# Mutating a minibinder against a Bacillales ATP-binding domain-containing protein

The target is an ATP-binding domain-containing protein from Bacillales, or possibly one domain of it.

Target sequence: MRYEFEEIKKMIYGFLKSEFHSLGIICKTQVQAREVNQTIKNLSKDVYLLSFDSEEYHEGIIITSTHMAKGLEFDQVIVPFVDEPTYHTELDKSLLYIACTRAMHKFDLLYSGDRTLLLRSE

Starting binder sequence: MARRRSSESELQRELEEALREARELVEKYGKLGALAILFSKRIVVKGENYIVLSFESGRNAGIYAAAMLDVIVKENVTLEEFLEALRR

Folding the sequences together gives this model.
């Protein structure tokens, strides 16, 4: 879990150095989106959590869930926490599909699978 | 900045075309061959304890990512098969 947050921070710094103007960080759930927001909200003044209770639209970095991101688009999208416990049903895979179609120019999928499988090499 | 699309119908047409092309790749080359071809059109980056997949293009990057994810979902591609296709 901490490795994923450090990678998310690196991706955000890459976004801030880029020519892109909008970044969507799209999690499966609002709970996950809130956790990301608590971790990264101080990295830029333009970080916003989009929830049912929040403001509608902001330039910069929007953190939200898949359901809230539907109908929106971003220059870059990051989908974190992609693992088998989180995304294993057909409905969950459909949520990944919705998230990836929000990206106009760059889509980053952060996958953390079984460490045994990730350590296999040939 | 572009948080809202000007036309969802244009996105839908491009998406349907990409999905059709992905299905044709699966029919012609199988699921691993199709993924290898889709990967060759994109930049893929790996981390130390996780995998980062990055898709960049002069077109809508989400369309290409969606085609890859459609193959993964519909063909029930496992993590091991995914990593195998990545090495091609």

All structures and binding outcomes here are computational predictions, and none has been measured.

## G58N and V73E

What happens when the binder's G58, a loop residue without steady target contacts, becomes asparagine, and V73, resting against target K93 from helix 3, becomes glutamate? Predicted binding is stronger, and both mutations are kept. N58 only brushes the target. Binder E73 packs against target K93 and L118 and forms a salt bridge with the lysine, which may outweigh repulsion from nearby target E90.

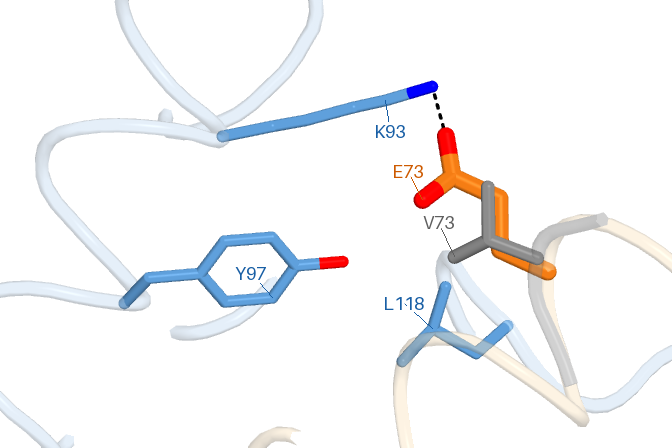
V73E near target K93, Y97 and L118, with the old binder overlaid on the new pose (old side chain gray, new orange, target residues blue). Dashes in these pictures mark polar contacts in a single prediction; some don't hold up in repeat predictions, and the text doesn't count them.

## I43R and K46L

Can strand 1 take arginine at I43, which has no steady target contact, and leucine at K46, which forms a salt bridge with target E7? Predicted affinity falls sharply from the best design so far. No reliable bound arrangement emerges, so the cause is unclear.

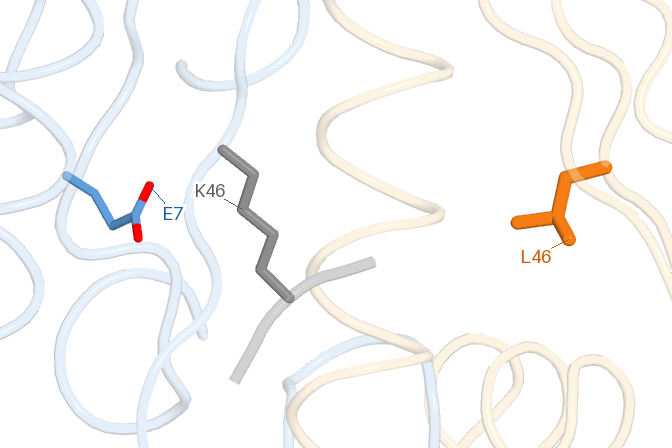
K46L overlaid on the earlier pose, beside target E7.

## L53N and S57D

Binder L53, in strand 2, pairs backbones with target L109 and touches Y111, while loop residue S57 hydrogen-bonds to target H105. How do asparagine and aspartate fare? The calculation strongly disfavors them and cannot place the binder confidently. Both residues are poor strand formers, which might disturb the backbone pairing.

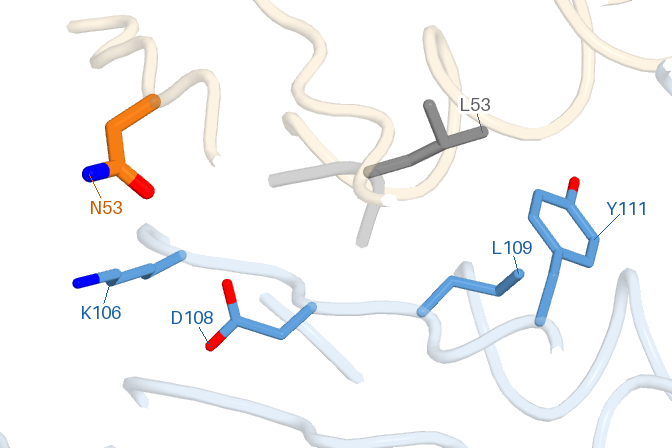
L53N overlaid on the earlier pose, with target K106, D108, L109 and Y111.

## I51W and S57T

What about tryptophan at loop residue I51, which packs and pairs backbones with target Y111, plus threonine at S57, beside target H105? Predicted binding is weaker. Added bulk could be responsible, but the complex is too uncertain to tell.

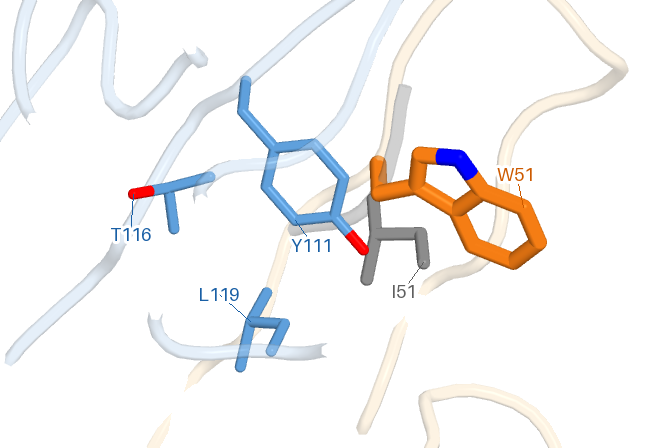
I51W with target Y111, T116 and L119.

## R42Y, K46L and Y64H

Neither binder R42, in a loop, nor Y64, in helix 3, steadily touches the target. What if they change along with K46, the partner of target E7? Predicted affinity rises greatly, and all three carry forward.

None of the new residues makes a steady contact, so direct interactions don't explain the gain. Elsewhere, binder I51 and L79 reach target R115, while binder F55 loses its packing against target F107. The E7 salt bridge appears dispensable, which casts suspicion on I43R in the earlier pair.

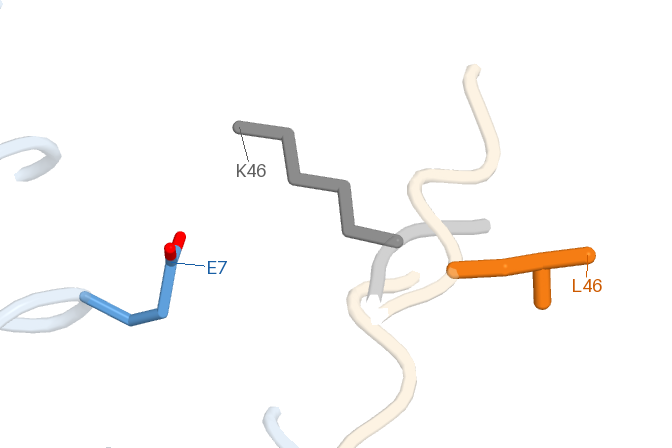
K46L beside target E7.

## R4F, S57V and T78Q

In the binder's loops, R4 grazes target G71 and L72, S57 bonds to target H105, and T78 leans on target R120. How does changing all three play out? The predicted effect is strongly negative. All three replacements make only glancing contact, and the lost hydrogen bonds to H105 are a plausible cost.

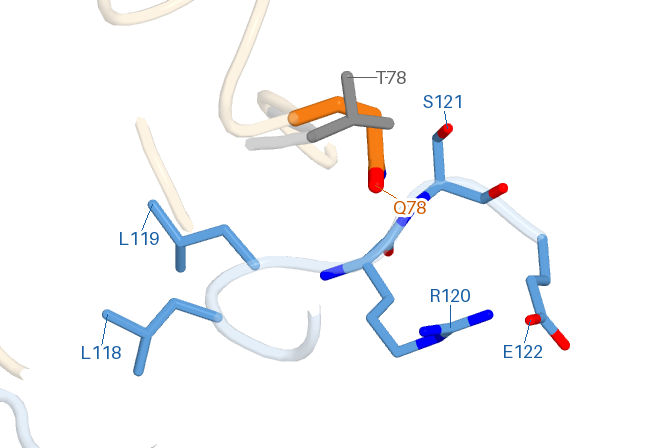
T78Q beside target residues L118 through E122.

## I51T and E56S

Do small polar residues suit binder I51, lying against target Y111 and R115, and strand 2's E56, lying against target K106? The calculation favors this candidate, making it the best design so far. T51 keeps the backbone bond to Y111 and touches target Y3, while S56 makes little contact. Binder F55 regains its packing with target F107, so the strand may sit better.

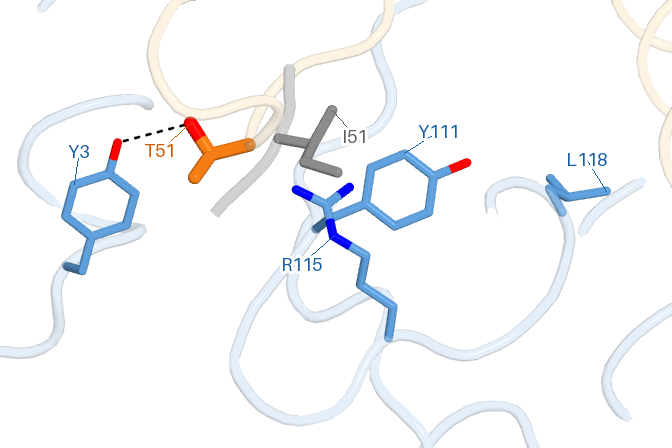
I51T among target Y3, Y111, R115 and L118.

## T51I and D70E

What if T51, against target Y3, reverts to isoleucine while helix 3's D70, just grazing target Y97, lengthens to glutamate? This is expected to hurt. E70 gains a hydrogen bond to Y97, but I51 loses the Y3 contact and binder F55 stops packing against target F107, which may matter more.

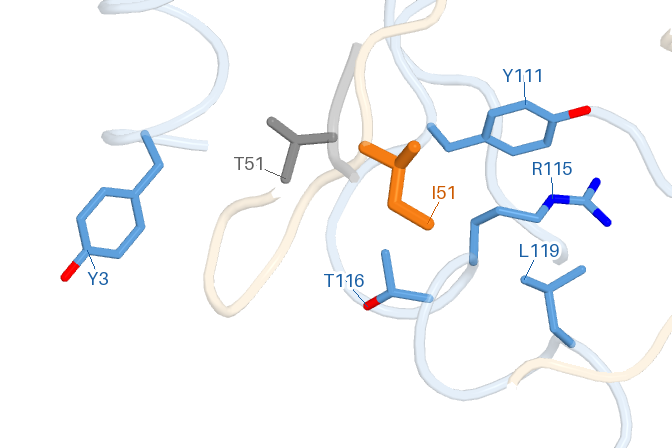
T51I with target Y3, Y111 and R115.

## F55Y and R59L

Binder F55 packs and pairs backbones with target F107, while loop residue R59 skims target M104 and H105. Can tyrosine and leucine stand in? Predicted binding is much weaker. L59 hardly engages, and Y55 keeps the backbone bond but loses the packing, perhaps because its hydroxyl suits this nonpolar patch poorly.

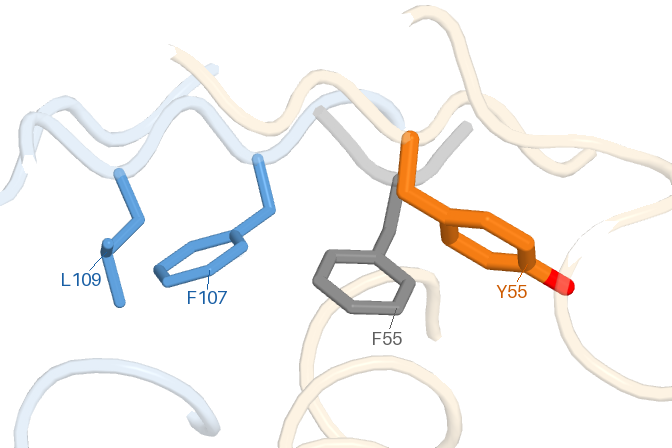
F55Y beside target F107 and L109.

## R3E and F55Y

And if F55Y, opposite target F107, accompanies a charge reversal at loop residue R3, which holds target E73 by a salt bridge and a backbone bond? Predicted affinity drops steeply. Y55 again loses its packing, and E3 loses both bonds, probably because two glutamates repel.

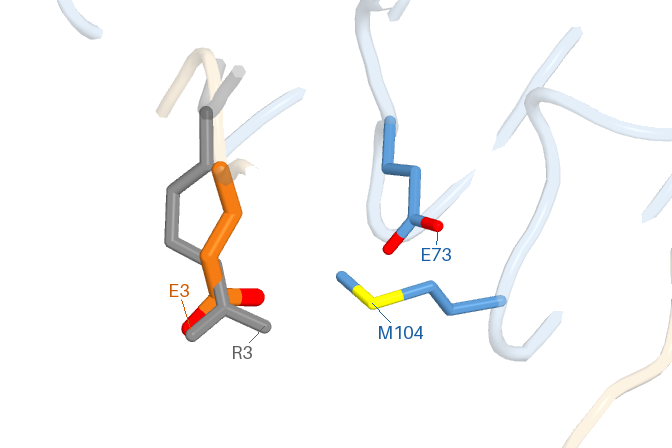
R3E near target E73 and M104.

## L46Y and V77E

Strand 1's L46 lightly touches target L119, and loop residue V77 brushes target L118 and R120. What do tyrosine and glutamate do there? The pair is heavily disfavored by the calculation, with no dependable docking. A charge near target leucines could be costly, though that is a guess.

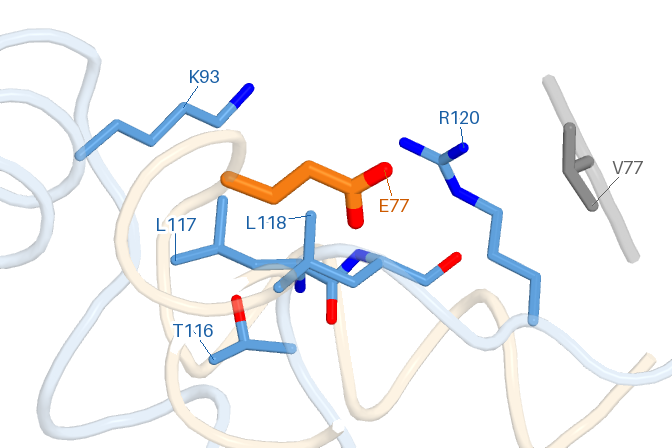
V77E overlaid on the earlier pose, with target K93, L117, L118 and R120.

## S40R and D70E

How does D70E, at the edge of target Y97, fare alongside arginine at S40, a helix 2 residue with no steady target contact? The predicted effect is positive, and both are kept. R40 stays off the interface and E70 only grazes Y97, while binder I63 replaces L15 against target T101. These contacts offer no clear explanation, but the result suggests T51I was the liability in the earlier D70E candidate.

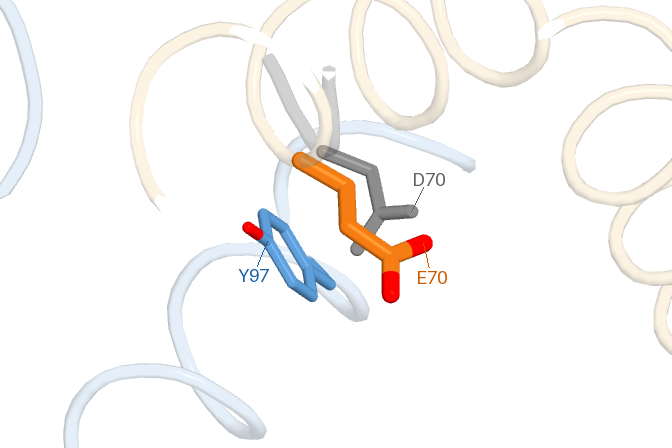
D70E beside target Y97.

## S54H and V77F

Is there room for rings at strand 2's S54, which hydrogen-bonds to target D108, and at V77, loosely touching target L118 and R120? Predicted binding is far weaker, and the binder's placement becomes uncertain. Histidine may crowd the paired strands, although V77F could also be responsible.

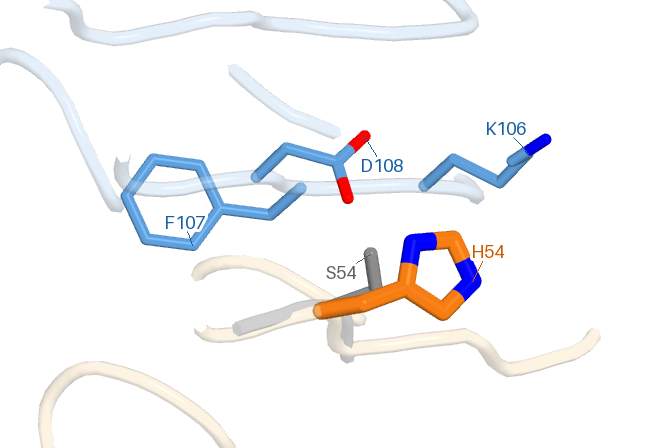
S54H with target K106, F107 and D108.

## N58V and A61S

Binder N58 hydrogen-bonds through its backbone to target H105, and helix 3's A61 rests on that histidine while bonding to target M104. What comes of valine and serine here? They are expected to hurt considerably. Those contacts survive, and S61 adds a hydrogen bond to H105. Binder I63 leaves target T101, but little else accounts for the drop.

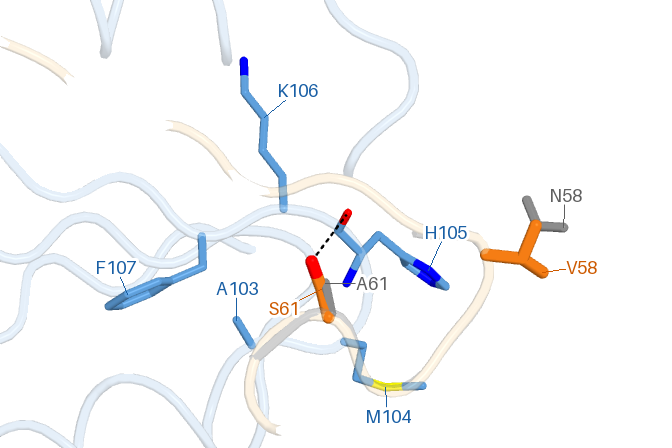
A61S and N58V beside target A103 through F107.

## N49Y and S54N

What if loop residue N49, faintly touching target R115, becomes tyrosine, and S54, bonded to target D108, becomes asparagine? Predicted affinity falls a long way. Y49 merely skims the surface, and N54 still bonds to D108. Serine's small size may matter, but neither replacement at 54 is tested alone.

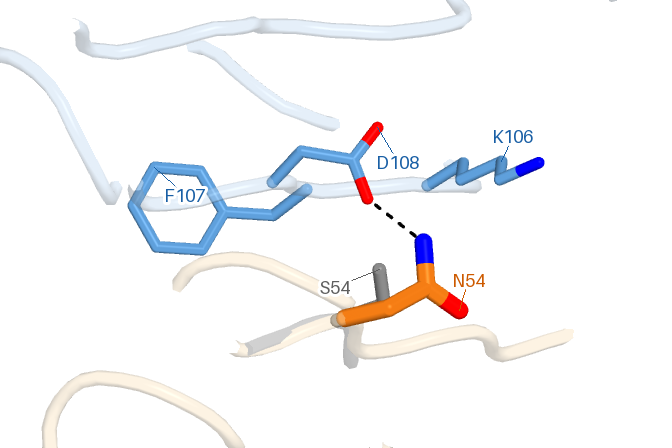
S54N with target K106, F107 and D108.

## L11E and E73V

Helix 1's L11 sits against target T101, and binder E73 forms a salt bridge with target K93. Can the negative charge move from position 73 to 11? The calculation strongly disfavors it. E11 bonds to T101 and pairs with target R102, but binder E8 loses its own bridge to R102, and V73 cannot bridge to K93. The likely net result is one salt bridge exchanged and another surrendered.

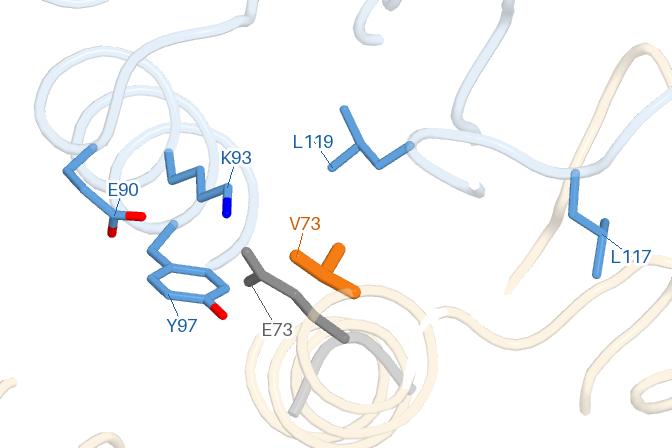
Binder E73V near target E90, K93 and Y97.

## R4F, S56A and I72L

Binder R4 grazes target G71 and L72, S56 grazes target H105 and K106, and helix 3's I72 grazes target L117 through L119. How do nonpolar replacements fare? Predicted binding weakens greatly. F4 settles against target Y57 and L72, A56 stays peripheral, and binder L72 has no steady contact. The contacts leave the loss unexplained.

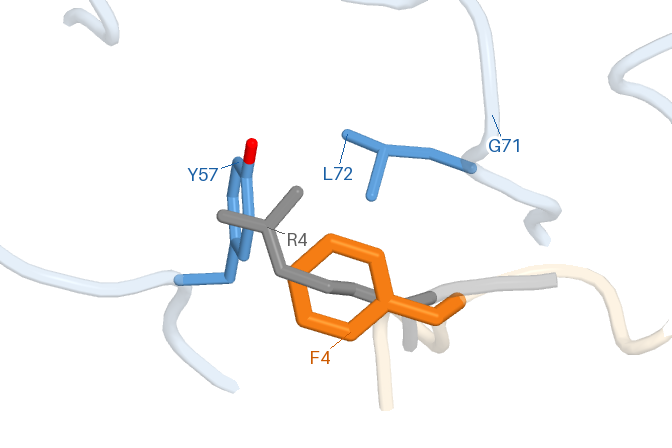
R4F with target Y57, G71 and L72.

## G62M and E73Q

In helix 3, what happens if G62, backbone-bonded to target A103, gains a side chain while E73, paired with target K93, loses its charge? The predicted effect is very negative, and no trustworthy complex results. Methionine may block a close backbone approach, and glutamine cannot form the salt bridge.

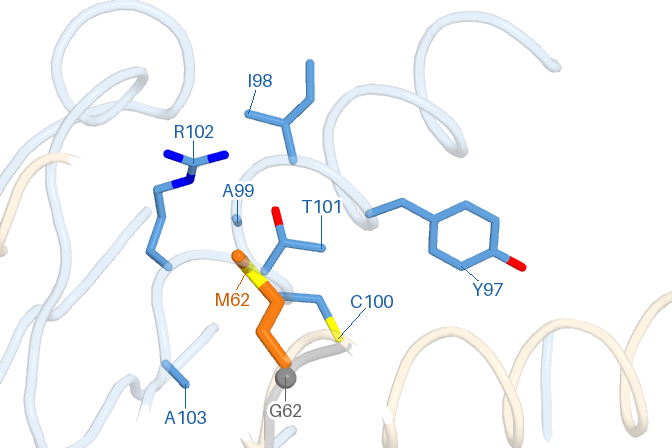
G62M overlaid on the earlier pose, with target Y97 through A103.

## R4E, L46I and A61V

Binder R4 lightly touches target G71 and L72, L46 has no steady contact, and A61 meets target M104 and H105. What does this trio of mutations do? Predicted affinity is much lower. E4 and I46 add no contacts. V61 touches more of the target, but binder E73 stops packing against target K93, suggesting that the extra bulk shifts helix 3.

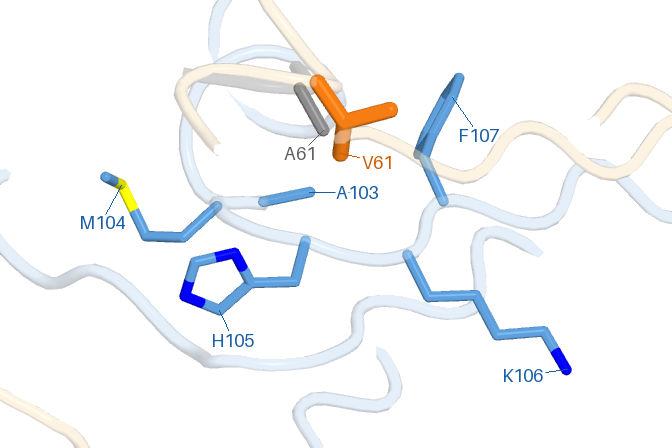
A61V beside target A103 through F107.

## The final design

The best design overall comes from the S40R and D70E candidate, and also carries R42Y, K46L, I51T, E56S, G58N, Y64H and V73E. Its predicted binding is far stronger than the starting binder's, and its interface is confidently modelled.

Final sequence: MARRRSSESELQRELEEALREARELVEKYGKLGALAILFRKYIVVLGENYTVLSFSSNRNAGIHAAAMLEVIEKENVTLEEFLEALRR

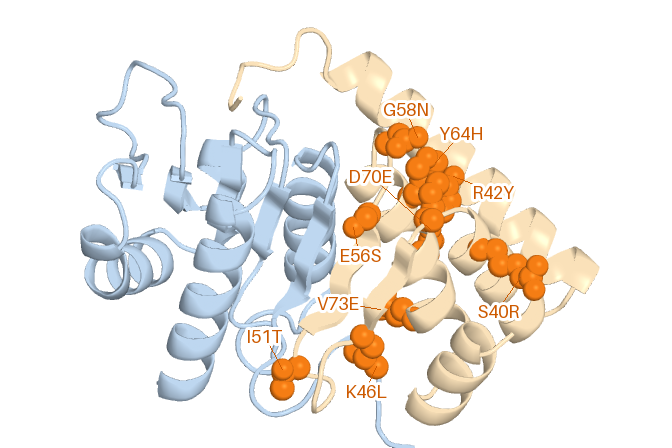
The final complex, with the target pale blue, the binder pale orange and mutated side chains as orange spheres.

## What this target wants from a binder

The predictions favor an interface built on backbone hydrogen bonds. Binder T51, L53, F55 and S57 pair with target Y111, L109, F107 and H105, and binder A61 and G62 continue onto target M104 and A103. The favored side chains are threonine at 51, leucine at 53, phenylalanine at 55, serine at 54 and 57, and tiny alanine and glycine at 61 and 62.

Around this core, they favor complementary charges: binder arginines at 3 and 5 near target E73, glutamate at 8 for target R102, and glutamate at binder position 73 for target K93. A salt bridge to target E7 seems unnecessary.

Because mutations come in groups, these preferences are inferences. Still, the predictions argue against adding bulk where the backbones meet, putting a hydroxyl on F55, or giving up the favored charges at binder positions 3 and 73, even when a candidate gains contacts elsewhere.